# A nanobody against a HypC-family hydrogenase chaperone

A histidine, the only one in the target's sequence, sat on a β-strand beside methionine and isoleucine, offering a ring suited to both packing and hydrogen bonding. The target was a HypC/HybG/HupF family hydrogenase formation chaperone from an Acidimicrobiaceae bacterium, and the binder was a 124-residue nanobody. All structures and binding outcomes described here were computed, and none came from an assay.

Target sequence: MCVSVLAKVLEVDGPVAWVDIAGQRRGYNALLFPEVTLGDRVLVHAGMVIQILDDNEAEEVEAAIKELQDIDKTWGQIDPVLESE

Starting nanobody: QVQLQESGGGLVQAGGSLRLSCAASEHIPDNYADGWFRQAPGKEREFVAAIFLIDGSTYYADSVKGRFTISRDNAKRTQYLQMSSLKPEDTAVYYCAAIPTELDEETGYPIDYWGQGTQVTVSS

Numbering is sequential along each chain and follows no antibody scheme. In the starting model, the nanobody's CDR2 surrounded that histidine, target H45, with F52 and Y59 packed against it and D55 and S57 hydrogen-bonded to it. Framework residues F37 and F47 covered target L32, while CDR3 reached target V16, W18, N29, L31, A46 and M48. This nanobody was the first lead, and each design was made from the current lead.

## Design 1: D55S and Y59F

D55S with Y59F was predicted to be unfavorable for binding. In CDR2, D55 had hydrogen-bonded to target H45, and Y59 had rested against target H45 and I50. With the carboxylate and the phenolic hydroxyl both removed, no reliable complex emerged, and this design alone could not show which loss mattered.

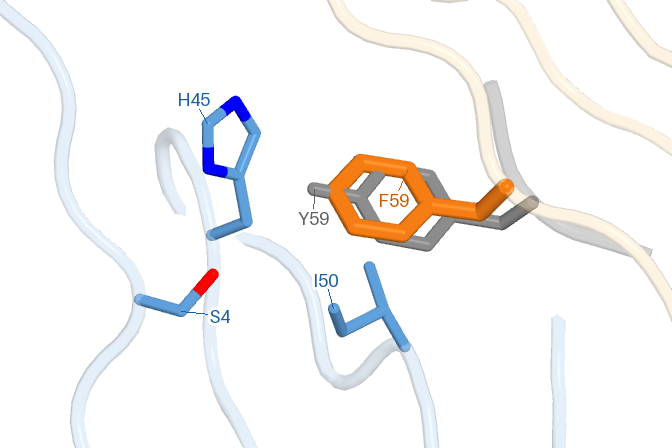
Y59F near target S4, H45 and I50, with the old side chain gray, the new one orange and target residues blue. Dashes in these pictures mark polar contacts in a single prediction; the text counts only contacts that most of the models share.

## Design 2: A50D

A50D was an affinity-reducing change in the calculations. The CDR2 alanine had only grazed target L32, and the variant could not be placed with confidence. A charge beside leucine probably lost hydration without gaining a polar partner.

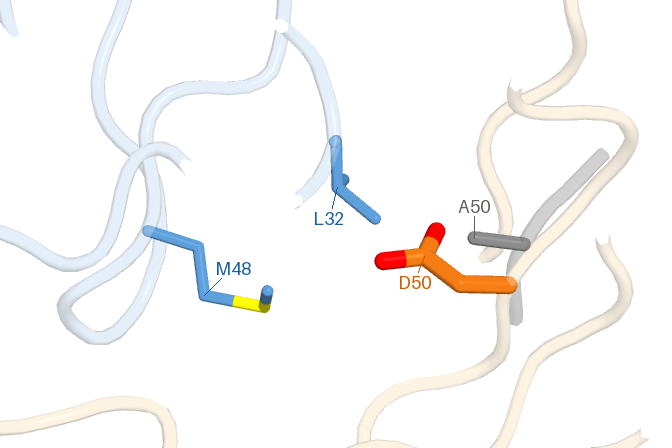
A50D with target L32 and M48.

## Design 3: D55Q and L103Q

With D55Q and L103Q, the predicted interaction was greatly weakened. The mutations replaced the aspartate bonded to target H45 and a CDR3 leucine that had lain against target V16 and N29. The binding mode became uncertain, and either the lost charge or the lost nonpolar surface could have been responsible.

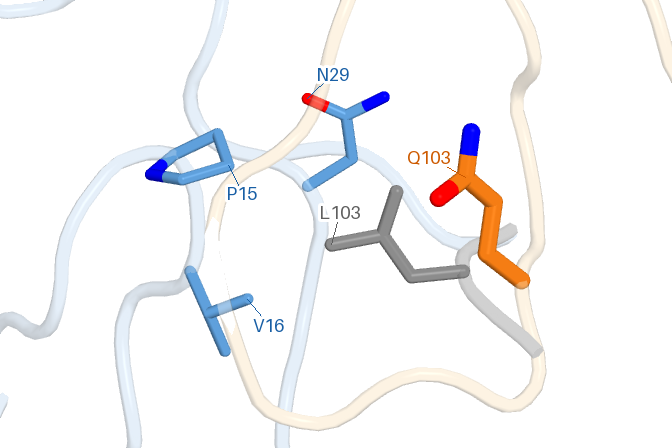
L103Q laid onto the earlier design's pose, with target P15, V16 and N29.

## Design 4: D55W and S57Y

For D55W with S57Y, the computed binding outlook was negative. Both small CDR2 residues had hydrogen-bonded to target H45. Bulky aromatics probably could not reproduce that close geometry, although there was no dependable structure to confirm it.

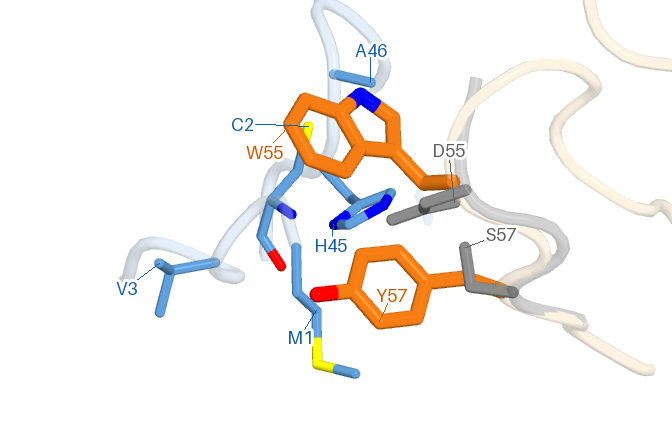
D55W and S57Y laid onto the earlier design's pose, with target M1, C2, V3, H45 and A46.

## Design 5: Y59F

Y59F alone was favorable for predicted binding, and the design became the current lead. Phenylalanine kept the tyrosine's packing against target H45 and I50, so the contacts did not explain the gain, though a ring without a hydroxyl may be easier to bury. The result also pointed to D55S as the liability in design 1.

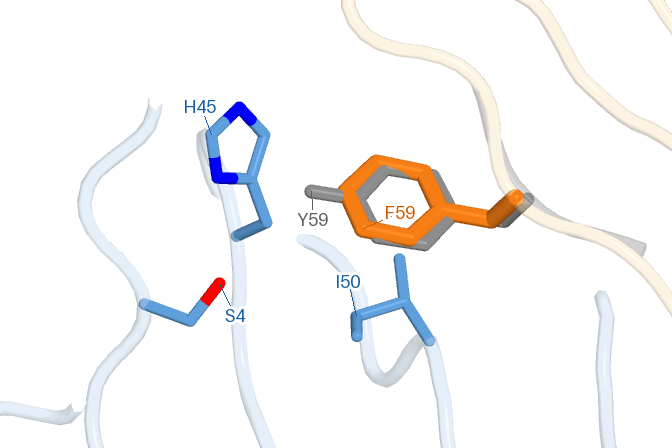
Y59F with target S4, H45 and I50.

## Design 6: F52R

F52R was modelled as a strongly affinity-reducing change. This CDR2 ring had lain across target H45, A46, M48 and I50, and with arginine no convincing complex was found. A flexible, charged side chain was presumably a poor match for that largely nonpolar surface.

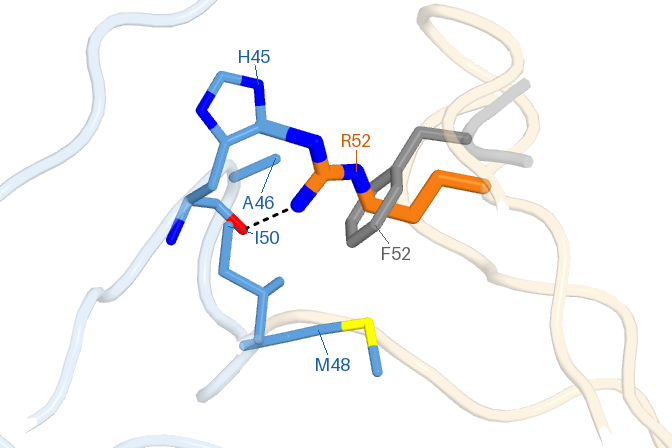
F52R with target H45, A46, M48 and I50.

## Design 7: T101V and L103M

In the T101V and L103M variant, the computed interaction was weakened. In CDR3, T101 had hydrogen-bonded to the backbone of target A46 and leaned on target M48, while L103 had met target V16 and N29. Valine resembles threonine but lacks its hydroxyl, and methionine is more flexible than leucine. The variant's placement was uncertain, and either change could have contributed.

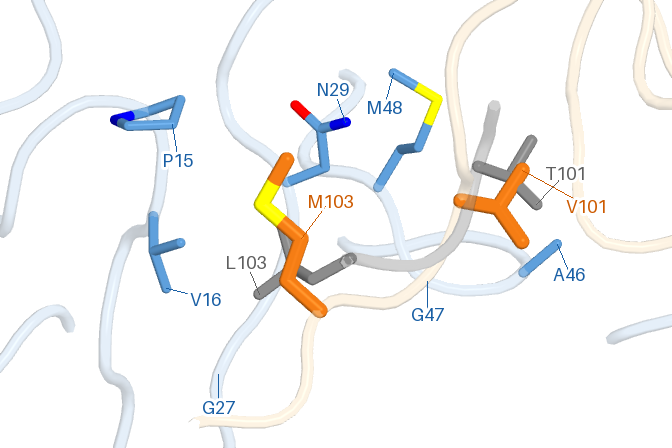
T101V and L103M with target P15, V16, G27, N29, A46, G47 and M48.

## Design 8: Y109T

The predicted binding outlook for Y109T was about neutral, and the current lead kept its tyrosine. That CDR3 ring had touched target P15, whereas threonine found no lasting partner. Binder P110 and D112 lost contact with target N29 and L31, respectively, and binder D62 came near the like charge of target E57. The contacts did not explain why these changes cost so little.

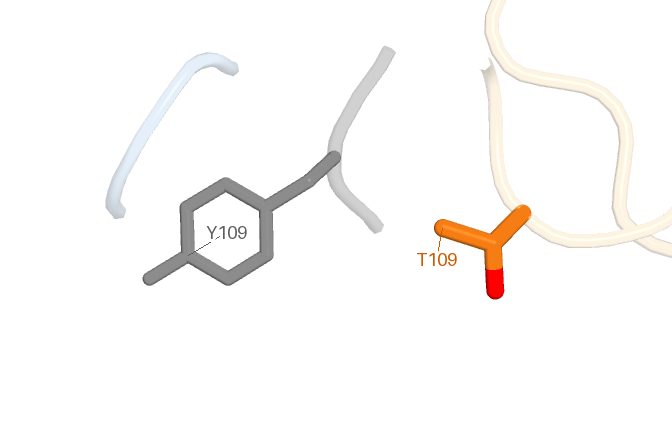
Y109T, with the old binder laid onto the new pose and no target residue close enough to draw.

## Design 9: D55K

D55K was highly unfavorable for modelled binding. A long, positive side chain replaced the short acceptor bonded to target H45, and no trustworthy pose remained. Together with D55S, this suggested that the site preferred a carboxylate to a merely polar group.

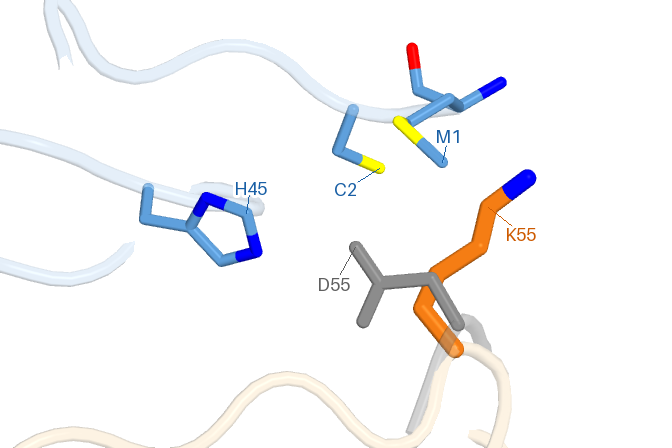
D55K with target M1, C2 and H45.

## Design 10: T101W and G108S

T101W with G108S was predicted to reduce affinity. Tryptophan removed the hydroxyl that had reached the backbone of target A46, and serine replaced a CDR3 glycine that had brushed target V16. Crowding or an altered loop shape was plausible, but the complex was too uncertain to tell.

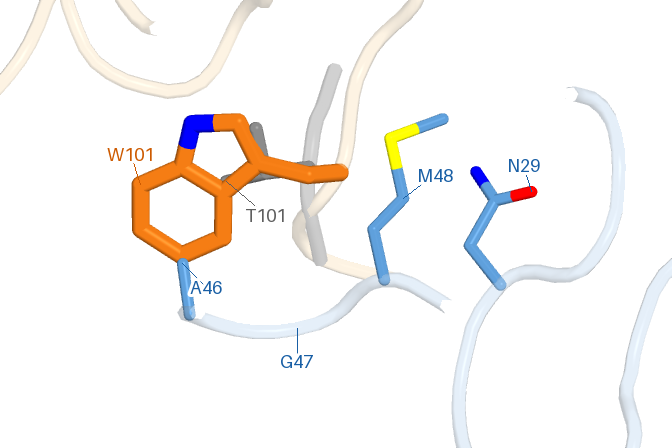
T101W with target N29, A46, G47 and M48.

## Design 11: P100N

In the P100N variant, the predicted interaction was greatly strengthened, making it the current lead. This CDR3 position kept its backbone hydrogen bond to target N29, while binder L103 gained packing against target Y28. Because asparagine added no contact of its own, release from proline's backbone constraint may have let the loop settle more closely.

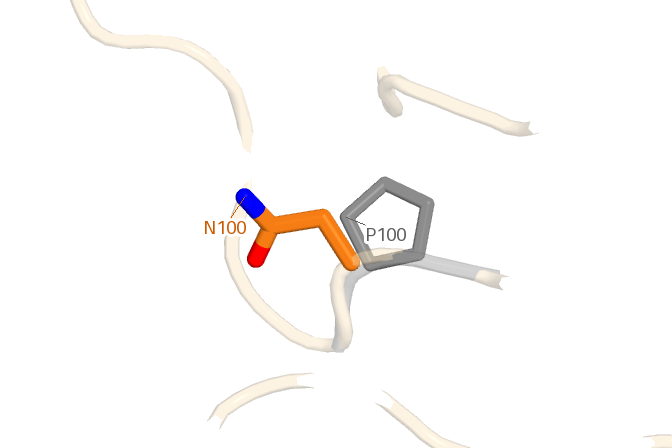
P100N, with no target residue close enough to draw.

## Design 12: A33G and L103A

For A33G with L103A, the modelled binding outlook was strongly negative. In CDR1, A33 had only skimmed target M48, whereas L103 by now spanned target V16, G27, Y28 and N29. The variant had no well-defined pose. Shortening the leucine seemed the likelier cause, although the mutations were not tested apart.

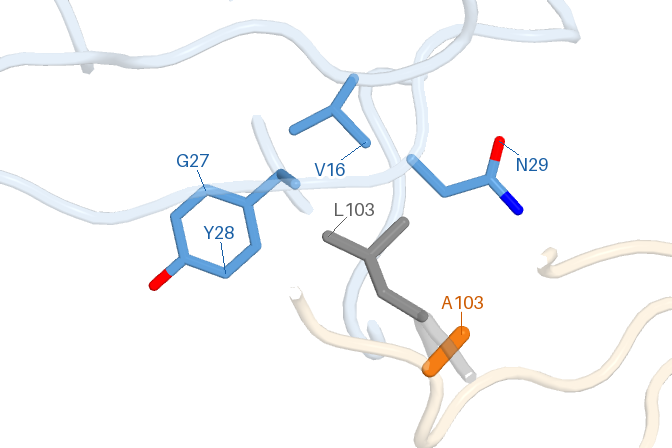
L103A with target V16, G27, Y28 and N29.

## Design 13: L103N and P110L

L103N with P110L was computed to be very unfavorable for binding. Asparagine exchanged the leucine's broad packing for a hydrogen bond to the backbone of target G27. Further along CDR3, P110 had rested on target P15, N29 and L31, but its replacement scarcely reached L31. Binder Y109 also lost its hydrogen bond and packing with target D13, and binder D112 left target L31. The new polar bond apparently could not repay so much lost contact.

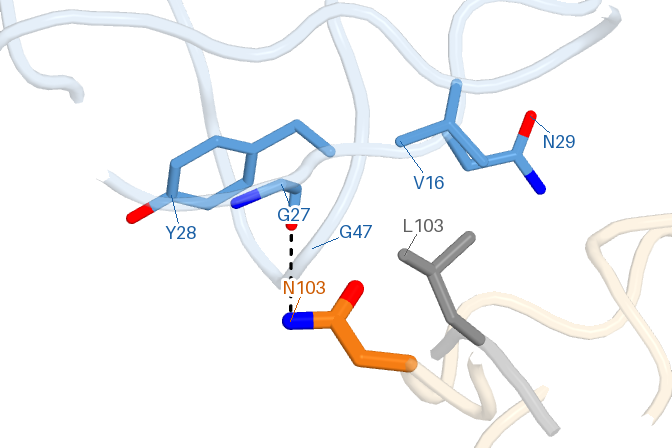
L103N with target V16, G27, Y28, N29 and G47.

## Design 14: I54P and E102R

I54P with E102R sharply reduced predicted affinity. In CDR2, I54 had packed against target C2, and in CDR3, E102 had lightly touched target N29. Neither replacement held a steady contact, and new packing of binder S57 against target H45 did not compensate. Proline may have distorted CDR2, but the charge reversal could also have mattered.

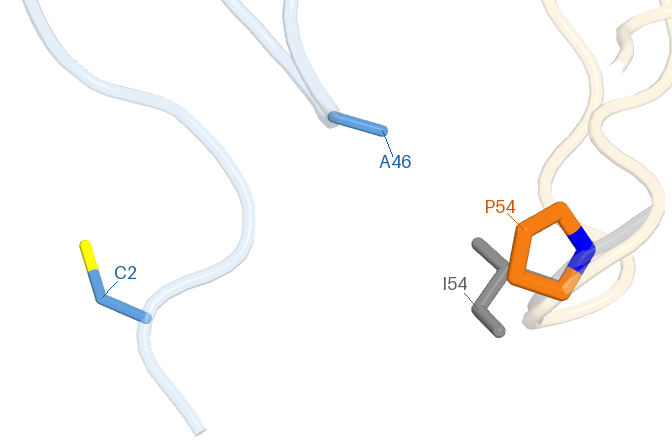
I54P with target C2 and A46.

## Design 15: L103Q and Y109L

With L103Q and Y109L, the modelled interaction was much weakened. Glutamine still met target V16, G27 and Y28 and bonded to the G27 backbone, but it lost N29. Binder Y109 had hydrogen-bonded to target D13 and covered D13, P15 and V16, of which leucine retained only P15. Target L31 gained binder F37 but lost P110 and D112, suggesting a wider loosening of CDR3.

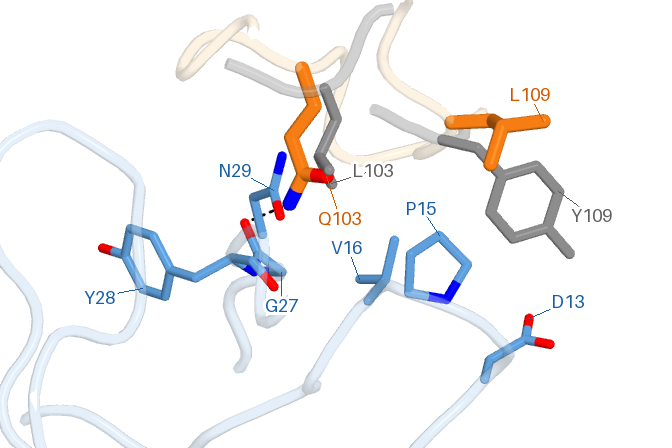
L103Q and Y109L with target D13, P15, V16, G27, Y28 and N29.

## Design 16: G108E and D112N

The expected binding outlook for G108E with D112N was negative. In CDR3, glutamate reached target W18 where glycine had grazed V16, while asparagine only skimmed target N29 and L31 where aspartate had packed against L31. Binder F37 gained target L31, but P110 lost it, and L103 withdrew from target Y28 and N29. The new contacts may have come at the expense of the loop's fit.

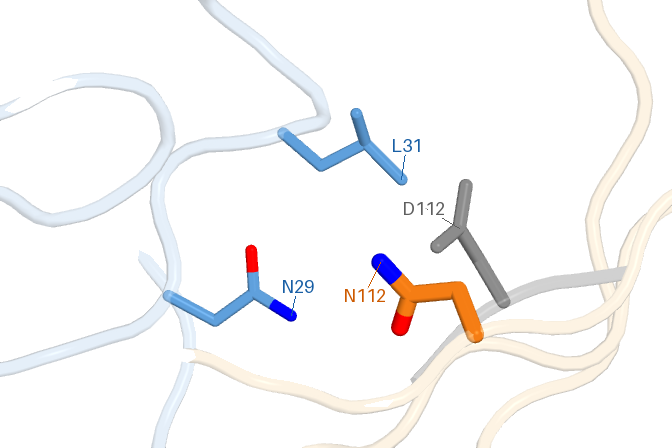
D112N with target N29 and L31.

## Design 17: N100H

N100H had essentially no effect on predicted binding, and the current lead kept asparagine. The backbone hydrogen bond to target N29 persisted. Similar results from such different side chains supported the inference that P100N had helped mainly by removing proline.

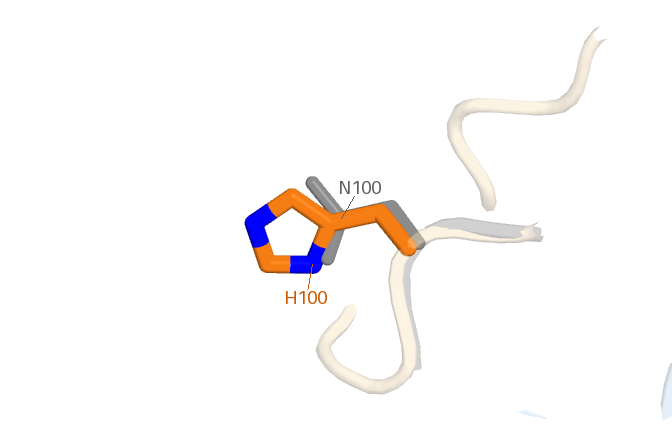
N100H, with no target residue close enough to draw.

## Design 18: F59I

F59I was an affinity-reducing change in the model. Isoleucine kept contact with target I50 but lost H45, suggesting that a flat ring bridged them better than a branched chain. In CDR3, L103 also lost target Y28, and P110 and D112 lost target L31.

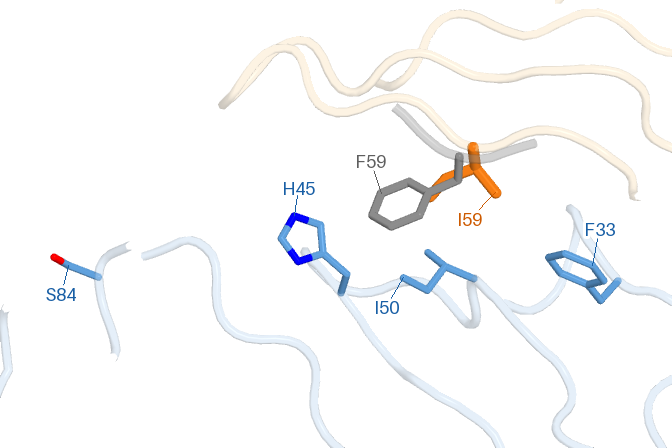
F59I with target F33, H45, I50 and S84.

## Design 19: I28L and D112A

With I28L and D112A, the predicted interaction was strengthened, and the design became the current lead. Position 28 in CDR1 had no stable target contact before or after, and alanine merely brushed target L31, against which D112 had packed. Removing a charge beside leucine may have eased burial, but an indirect contribution from I28L could not be excluded.

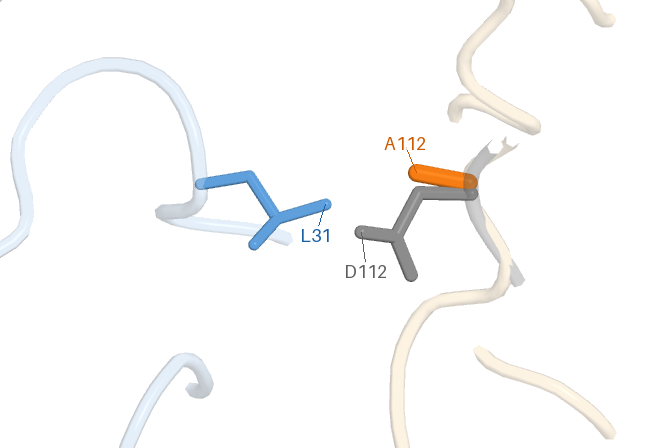
D112A with target L31.

## The final design: I28L, Y59F, P100N and D112A

Design 19 was the best overall. Its predicted binding was far better than that of the starting nanobody, and its interface was modelled with confidence.

Final nanobody: QVQLQESGGGLVQAGGSLRLSCAASEHLPDNYADGWFRQAPGKEREFVAAIFLIDGSTFYADSVKGRFTISRDNAKRTQYLQMSSLKPEDTAVYYCAAINTELDEETGYPIAYWGQGTQVTVSS

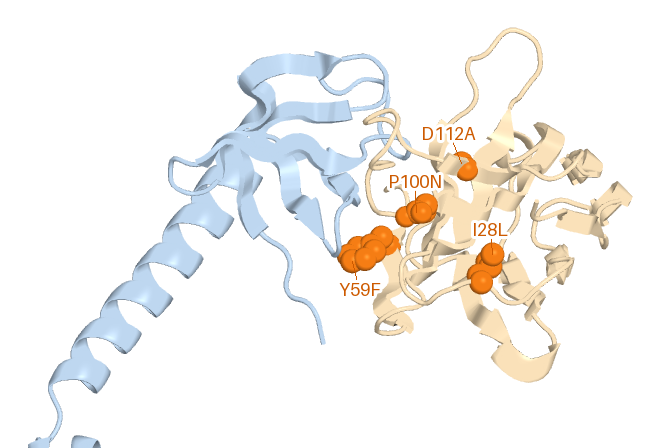
The whole final complex, with the target pale blue, the binder pale orange and the side chains changed by I28L, Y59F, P100N and D112A as orange spheres.

## What the target asked of a binder

Around target H45, the predictions favored aromatic packing combined with short hydrogen-bonding side chains. Binder F52 and F59 covered the histidine and target I50, while D55 and S57 bonded to the histidine. In the final model, D55 also bonded to the backbone of target C2, the residue against which I54 packed. Framework F37 and F47, which were never varied, covered the patch formed by target L32 and F33.

In CDR3, the predictions favored asparagine or histidine over proline at position 100. On the weaker evidence of paired mutations, they also favored threonine at 101 to reach the backbone of target A46, leucine at 103 to span target V16 and G27 through N29, proline at 110, and a small, uncharged residue at 112. Binder Y109 bonded to target D13 in the final model, although an earlier lead had tolerated its loss.

The changes to avoid, by these predictions, were charges against the nonpolar surface at binder positions 50 and 52, replacement of the aspartate at 55, and loss of the ring at 59. Every design that replaced L103 also fared worse, even when the new side chain gained a hydrogen bond.